Q: The target is a DUF3168 domain-containing protein from Brachybacterium, or possibly one domain of it: MADLMFDRFTVDAPSLAYALASTAAADEVRVESQVDPTAPGALPLVIVGTSAPASVPNGPAESSAAFTISLRCYSSRRAQAAQICDAMYRGFFTAWRSGTATPYGWLSRITTTSTQPTPVQSDLEADNVHRFDCVLDVIARH

The starting minibinder is: SNDVKVEVKIIIKEDYVRILLLLEAENDFYSDQIFIPKSELGSKEKMEQLKKMVKNFEKVLEEFQ

Where do they meet?

A: The binder's third strand pairs with the target strand around Ser108 and Ile110. Its first two strands face target Trp96 through Gly99, and its helix reaches target Pro60 and Arg109. All structures and binding effects here are computed, not measured in a laboratory.

Q: The first design changes the binder by Arg18Ser/Ser31Tyr. Arg18 hydrogen-bonds to the backbone of target Ser98 and Gly99, and Ser31 to Trp96, Leu107 and Ser108. What happens?

A: Predicted binding is greatly reduced, and no reliable pose emerges. Serine may be too short at 18, or tyrosine too bulky at 31.

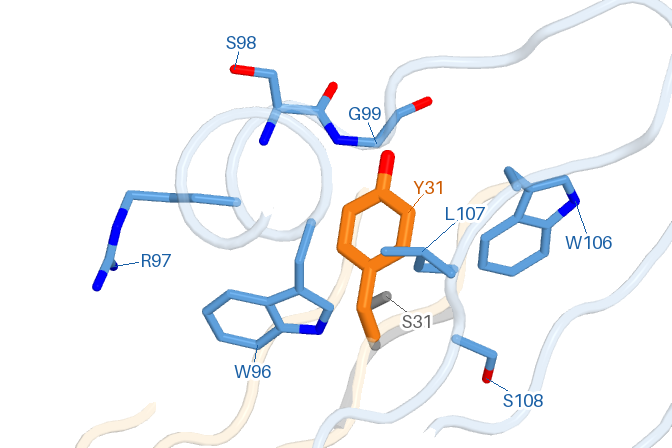
Ser31Tyr, laid onto the earlier pose near Trp96 and Ser108, with the old side chain gray, the new orange and target residues blue. In every panel, a dashed line is a polar contact in that particular model; the discussion ignores those that don't recur across predictions.

Q: What about Leu23Phe/Glu24Gln? Leu23 grazes target Trp96, and Glu24 forms a salt bridge with Arg97.

A: This is expected to hurt badly, leaving the binder's placement uncertain. Glutamine lacks the charge, and phenylalanine might disturb the binder's own packing.

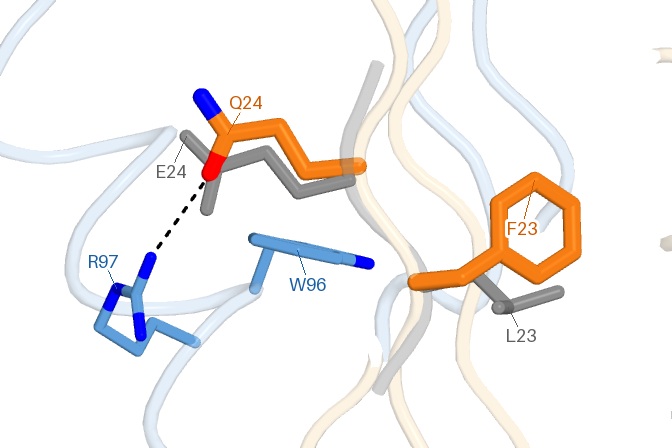
Leu23Phe/Glu24Gln beside target Trp96 and Arg97.

Q: And Arg18His/Phe29Asp? Arg18 reaches the target backbone, while Phe29 nestles against Phe93, Trp96 and Ile110.

A: Predicted binding is sharply reduced, with no dependable pose. A charged aspartate probably suits that hydrophobic patch poorly, though histidine may contribute.

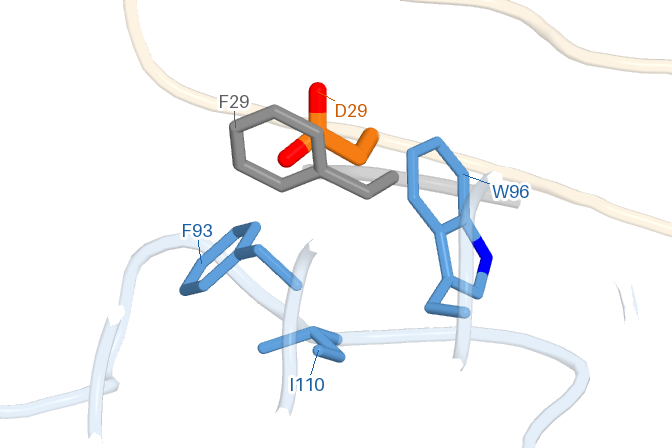
Phe29Asp with target Phe93, Trp96 and Ile110.

Q: In Asp28Glu/Gln33Asn, Asp28 starts out bonding to target Arg109 and Thr111, while Gln33 bonds to Gly99's backbone and rests on Trp106. How does it fare?

A: It is expected to hurt greatly, and the complex becomes uncertain. Both changes keep the chemistry, so side-chain length may matter at one or both positions.

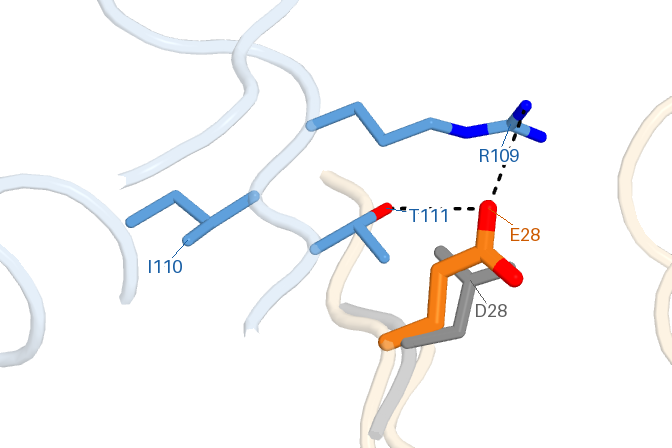
Asp28Glu near target Arg109 and Thr111.

Q: Arg18 and Leu20 both contact target Ser98 and Gly99. What does Arg18Asp/Leu20Phe do?

A: Predicted binding is much reduced. Phe20 covers the same residues, but Asp18 makes no lasting contact. Aspartate cannot donate hydrogen bonds to backbone carbonyls, which may explain part of the loss.

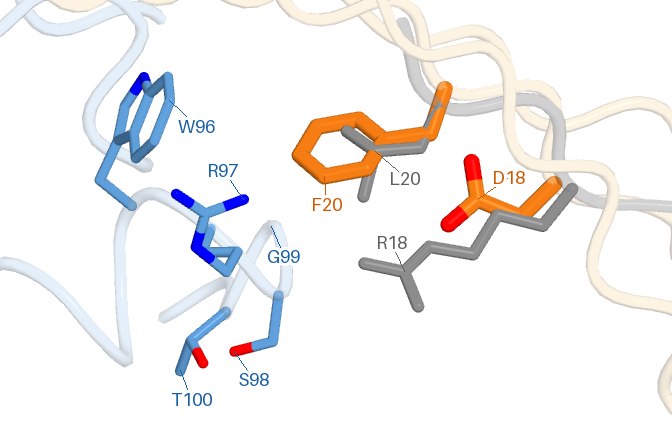
Arg18Asp/Leu20Phe by target Ser98 and Gly99.

Q: How about Tyr30Phe/Asp32Asn? Tyr30 lies against target Arg109, and Asp32 pairs with Arg141.

A: The combination is expected to hurt. Phe30 stays against Arg109, while Asn32 only brushes Trp106 and Arg141. The cost could come from the missing hydroxyl, the lost salt bridge in this setting, or both.

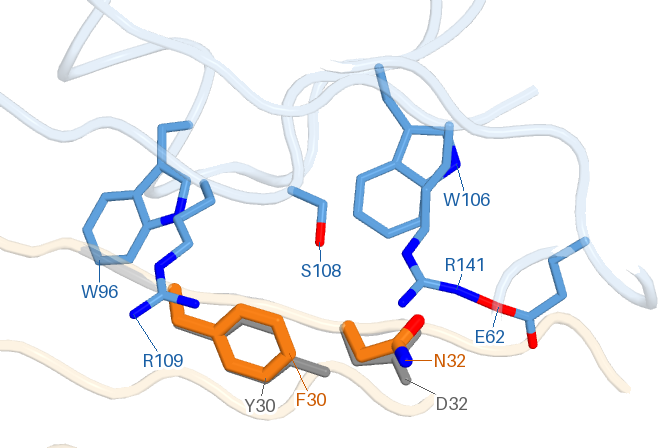
Tyr30Phe/Asp32Asn near target Trp106, Arg109 and Arg141.

Q: And Phe29Ser/Asp32Tyr, replacing the ring on the target's hydrophobic patch and the partner of its Arg141?

A: Predicted binding is heavily reduced, without a trustworthy pose. Serine would leave the patch largely uncovered, although the tyrosine could also be responsible.

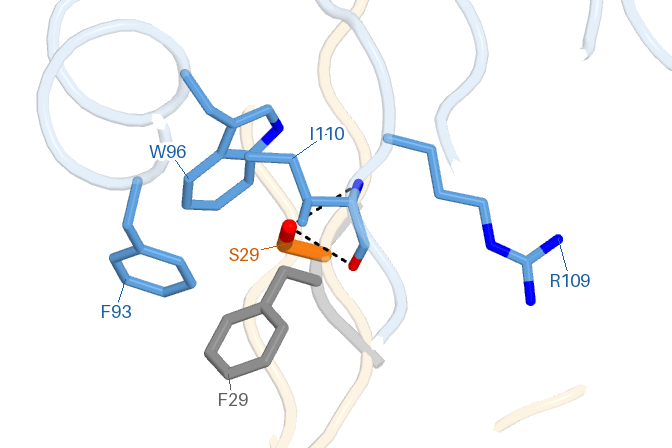
Phe29Ser with target Phe93, Trp96 and Ile110.

Q: Leu20 sits on target Ser98 and Gly99, and Leu22 on Trp96 and Arg97. What comes of Leu20Tyr/Leu22Ile?

A: It is expected to hurt a great deal. Tyr20 adds hydrogen bonds to the backbone of target Trp96, Arg97 and Gly99, but binder Lys9 and Arg18 lose theirs to Arg97 and Gly99, and Ile22 holds only Trp96. The tyrosine may simply displace existing partners.

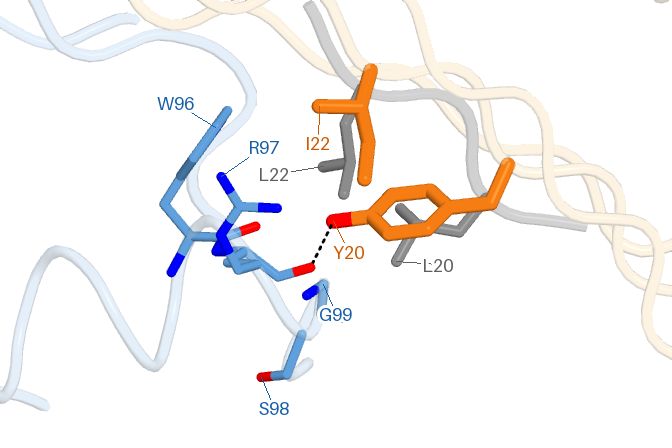
Leu20Tyr/Leu22Ile along target Trp96 through Gly99.

Q: What of Asn27Gln/Asp32Gln? Asn27 bonds backbone to backbone with target Thr112, and Asp32 has its bridge to Arg141.

A: Predicted binding is reduced. Gln27 keeps the backbone bond, while Gln32 merely skims Trp106. Losing the bridge with nothing to compensate is a plausible cause.

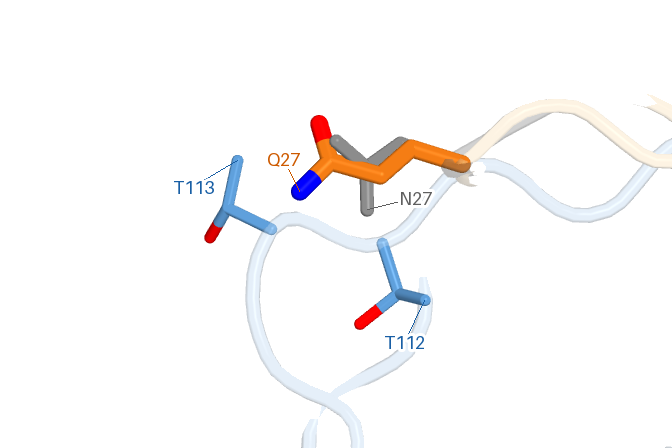
Asn27Gln beside target Thr112 and Thr113.

Q: And Asn27His/Phe29Ile, at that same Thr112 contact and the target's hydrophobic patch?

A: This is expected to hurt severely, and no convincing pose remains. Isoleucine is hydrophobic but may not fill the space as a flat ring does; histidine's share is unknown.

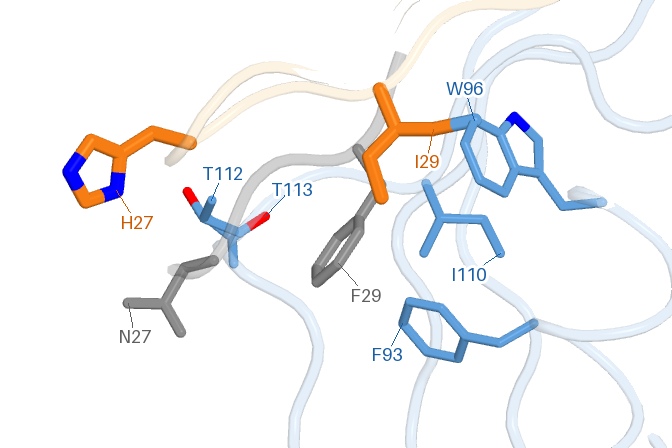
Asn27His/Phe29Ile near target Phe93, Trp96, Ile110 and Thr112.

Q: On the binder's helix, Asn56 touches target Pro60 and Phe64 touches Arg109. What about Asn56Tyr/Phe64Met?

A: The pair is expected to help, and this design becomes the current lead. Tyr56 lies on target Asn58 and Gly59, while Met64 hardly reaches Arg109. Binder Tyr30 gains a hydrogen bond to Arg141 and Ser31 another to Ser108, while Asp28 trades its bond to Thr111 for packing. A broad ring covering the exposed loop may explain the gain, though neither change appears alone.

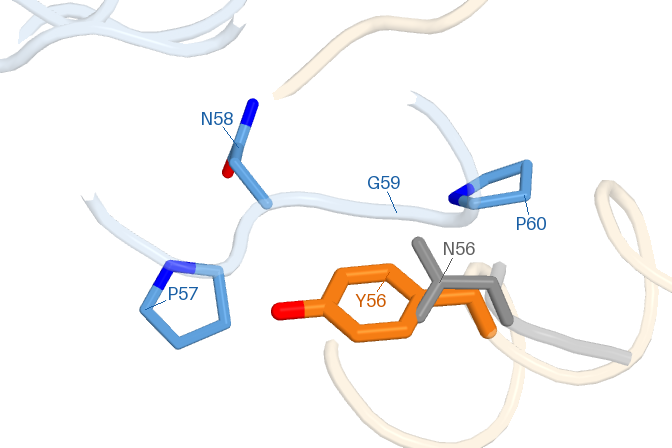
Asn56Tyr with target Asn58, Gly59 and Pro60.

Q: Building on that, what does Leu22Glu/Val60Tyr do? Leu22 rests on target Trp96 and Arg97, and Val60 scarcely meets Arg109.

A: Predicted binding is far reduced, with the pose in doubt. Glutamate could pair with arginine but would sacrifice hydrophobic cover for Trp96, and tyrosine may crowd the binder's helix.

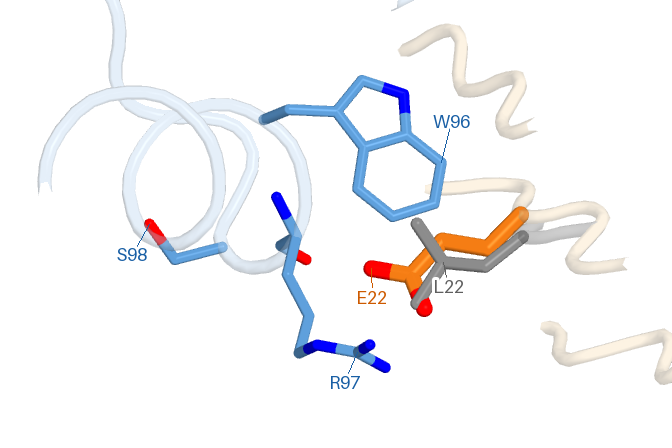
Leu22Glu by target Trp96 and Arg97.

Q: And Leu23Arg/Glu24Arg, where the leucine grazes target Trp96 and the glutamate pairs with Arg97?

A: It is expected to hurt badly; the binder finds no settled placement. Two added positive charges near Arg97 could repel it, or losing Leu23 could unsettle the fold.

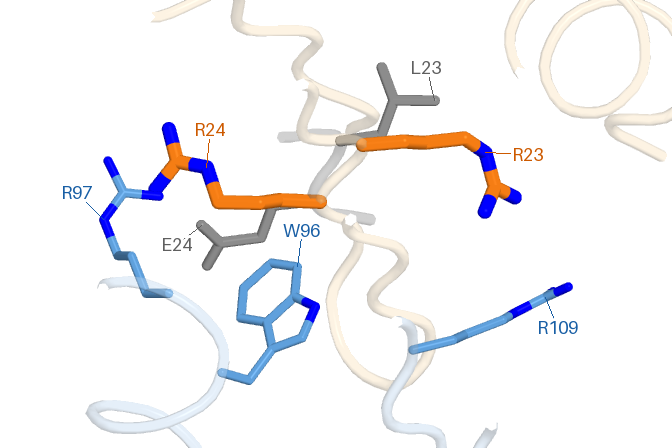
Leu23Arg/Glu24Arg near target Trp96, Arg97 and Arg109.

Q: What about Gln33Tyr/Tyr56Met? Gln33 contacts target Gly99 and Trp106, and Tyr56 covers Asn58 and Gly59.

A: Predicted binding is greatly reduced. Tyr33 keeps Trp106 but loses Gly99, and Met56 touches only Pro60. Binder Arg18 gains packing on Gly99, but Lys52 leaves Pro60 and Ser31 drops a bond to Ser108. Weaker holds on both target loops probably add up.

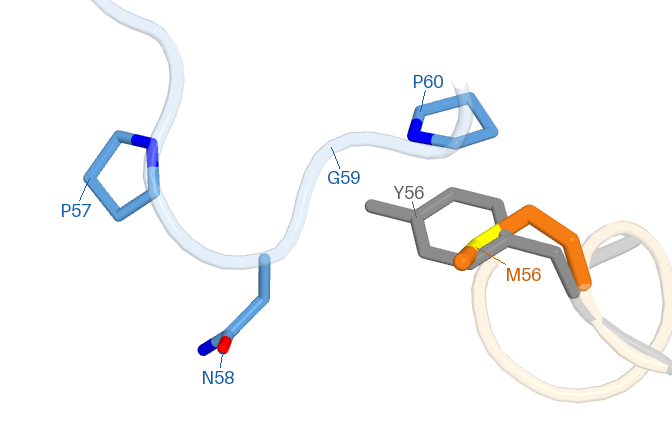
Tyr56Met beside target Asn58, Gly59 and Pro60.

Q: Ser31 bonds to target Trp96, Leu107 or Ser108 in these complexes, and Asp32 to Arg141. How does Ser31Asn/Asp32Asn fare?

A: Predicted binding is improved over the current lead, so both changes carry forward. Asn31 hydrogen-bonds to target Trp106 and the backbone of Trp96 and Leu107, while keeping the strand pairing with Ser108. Asn32 gives up the salt bridge. Since Asp32Asn also appears in a weaker design, the richer network of Asn31 is the likelier source of the gain.

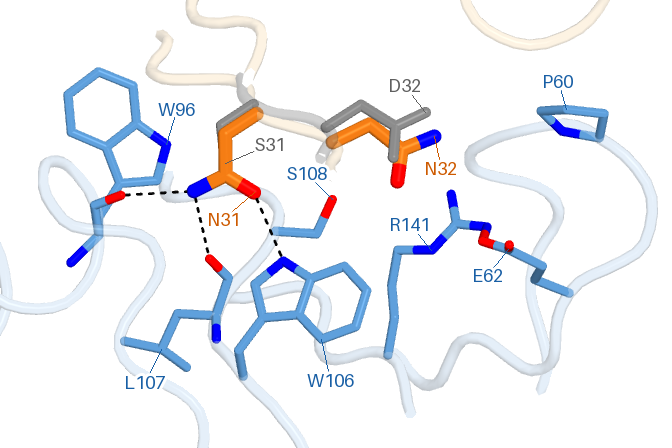
Ser31Asn/Asp32Asn among target Trp96, Trp106, Leu107, Ser108 and Arg141.

Q: And Leu22Ile/Gln33Phe? Leu22 lies on target Trp96 and Arg97, and Gln33 bonds to Gly99's backbone.

A: This is expected to hurt considerably, yielding no reliable pose. Phenylalanine's side chain cannot make that bond, and isoleucine's branching may fit less well.

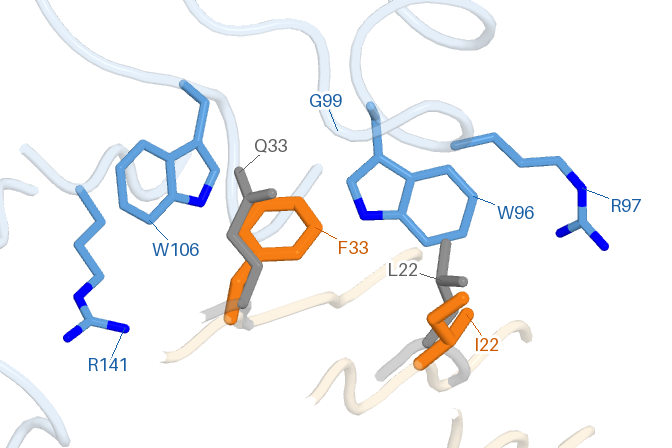
Leu22Ile/Gln33Phe near target Trp96, Arg97, Gly99 and Trp106.

Q: What about Glu7Arg/Arg18Lys? Glu7 pairs with target Arg97, and Arg18 bonds to the backbone of Ser98 and Gly99.

A: Predicted binding is essentially unchanged, so the current lead stays. Lys18 keeps both bonds, suggesting that another long, positive donor will serve. Arg7 has no stable contact, and binder Glu24 also loses its bridge to Arg97, so those bridges seem dispensable here.

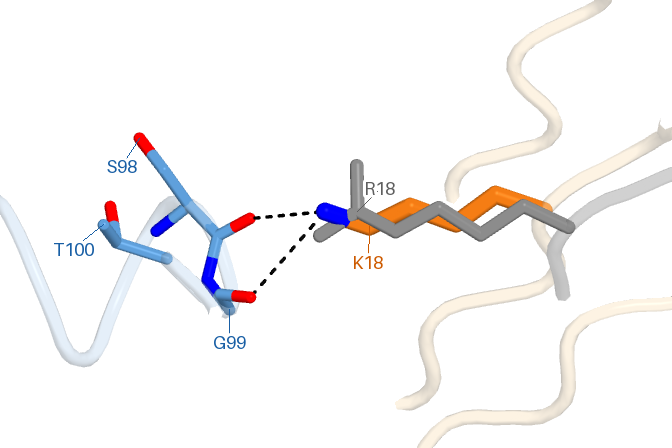
Arg18Lys beside target Ser98 and Gly99.

Q: Which design is best overall?

A: The one carrying Ser31Asn/Asp32Asn/Asn56Tyr/Phe64Met. Its predicted binding is greatly improved over the start, and its interface is confidently modelled.

Its sequence is: SNDVKVEVKIIIKEDYVRILLLLEAENDFYNNQIFIPKSELGSKEKMEQLKKMVKYFEKVLEEMQ

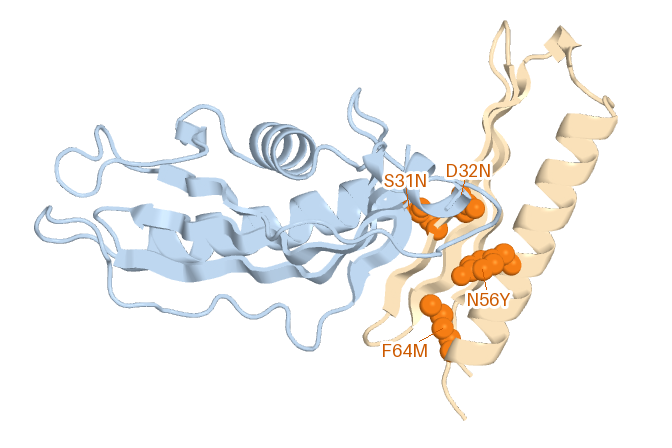
The final complex, with the target pale blue, the binder pale orange and the changed side chains as orange spheres.

Q: What does this target want from a binder?

A: The predictions favor a paired strand carrying phenylalanine at 29 against target Phe93, Trp96 and Ile110, and asparagine at 31 bonding among Trp96, Trp106 and Leu107. Binder Asp28 and Tyr30 meet target Arg109, and Gln33 holds Gly99. They also favor leucines at 20 and 22, arginine or lysine at 18 for the target's exposed backbone, and tyrosine at 56 over the loop from Asn58 to Pro60. Salt bridges to target Arg97 and Arg141 look more negotiable.

They disfavor losing the ring at 29, shortening 18, placing aromatics at 20, 31 or 33, and replacing Leu22 or the Leu23 and Glu24 pair. Because changes come in pairs throughout, each single-position preference remains an inference.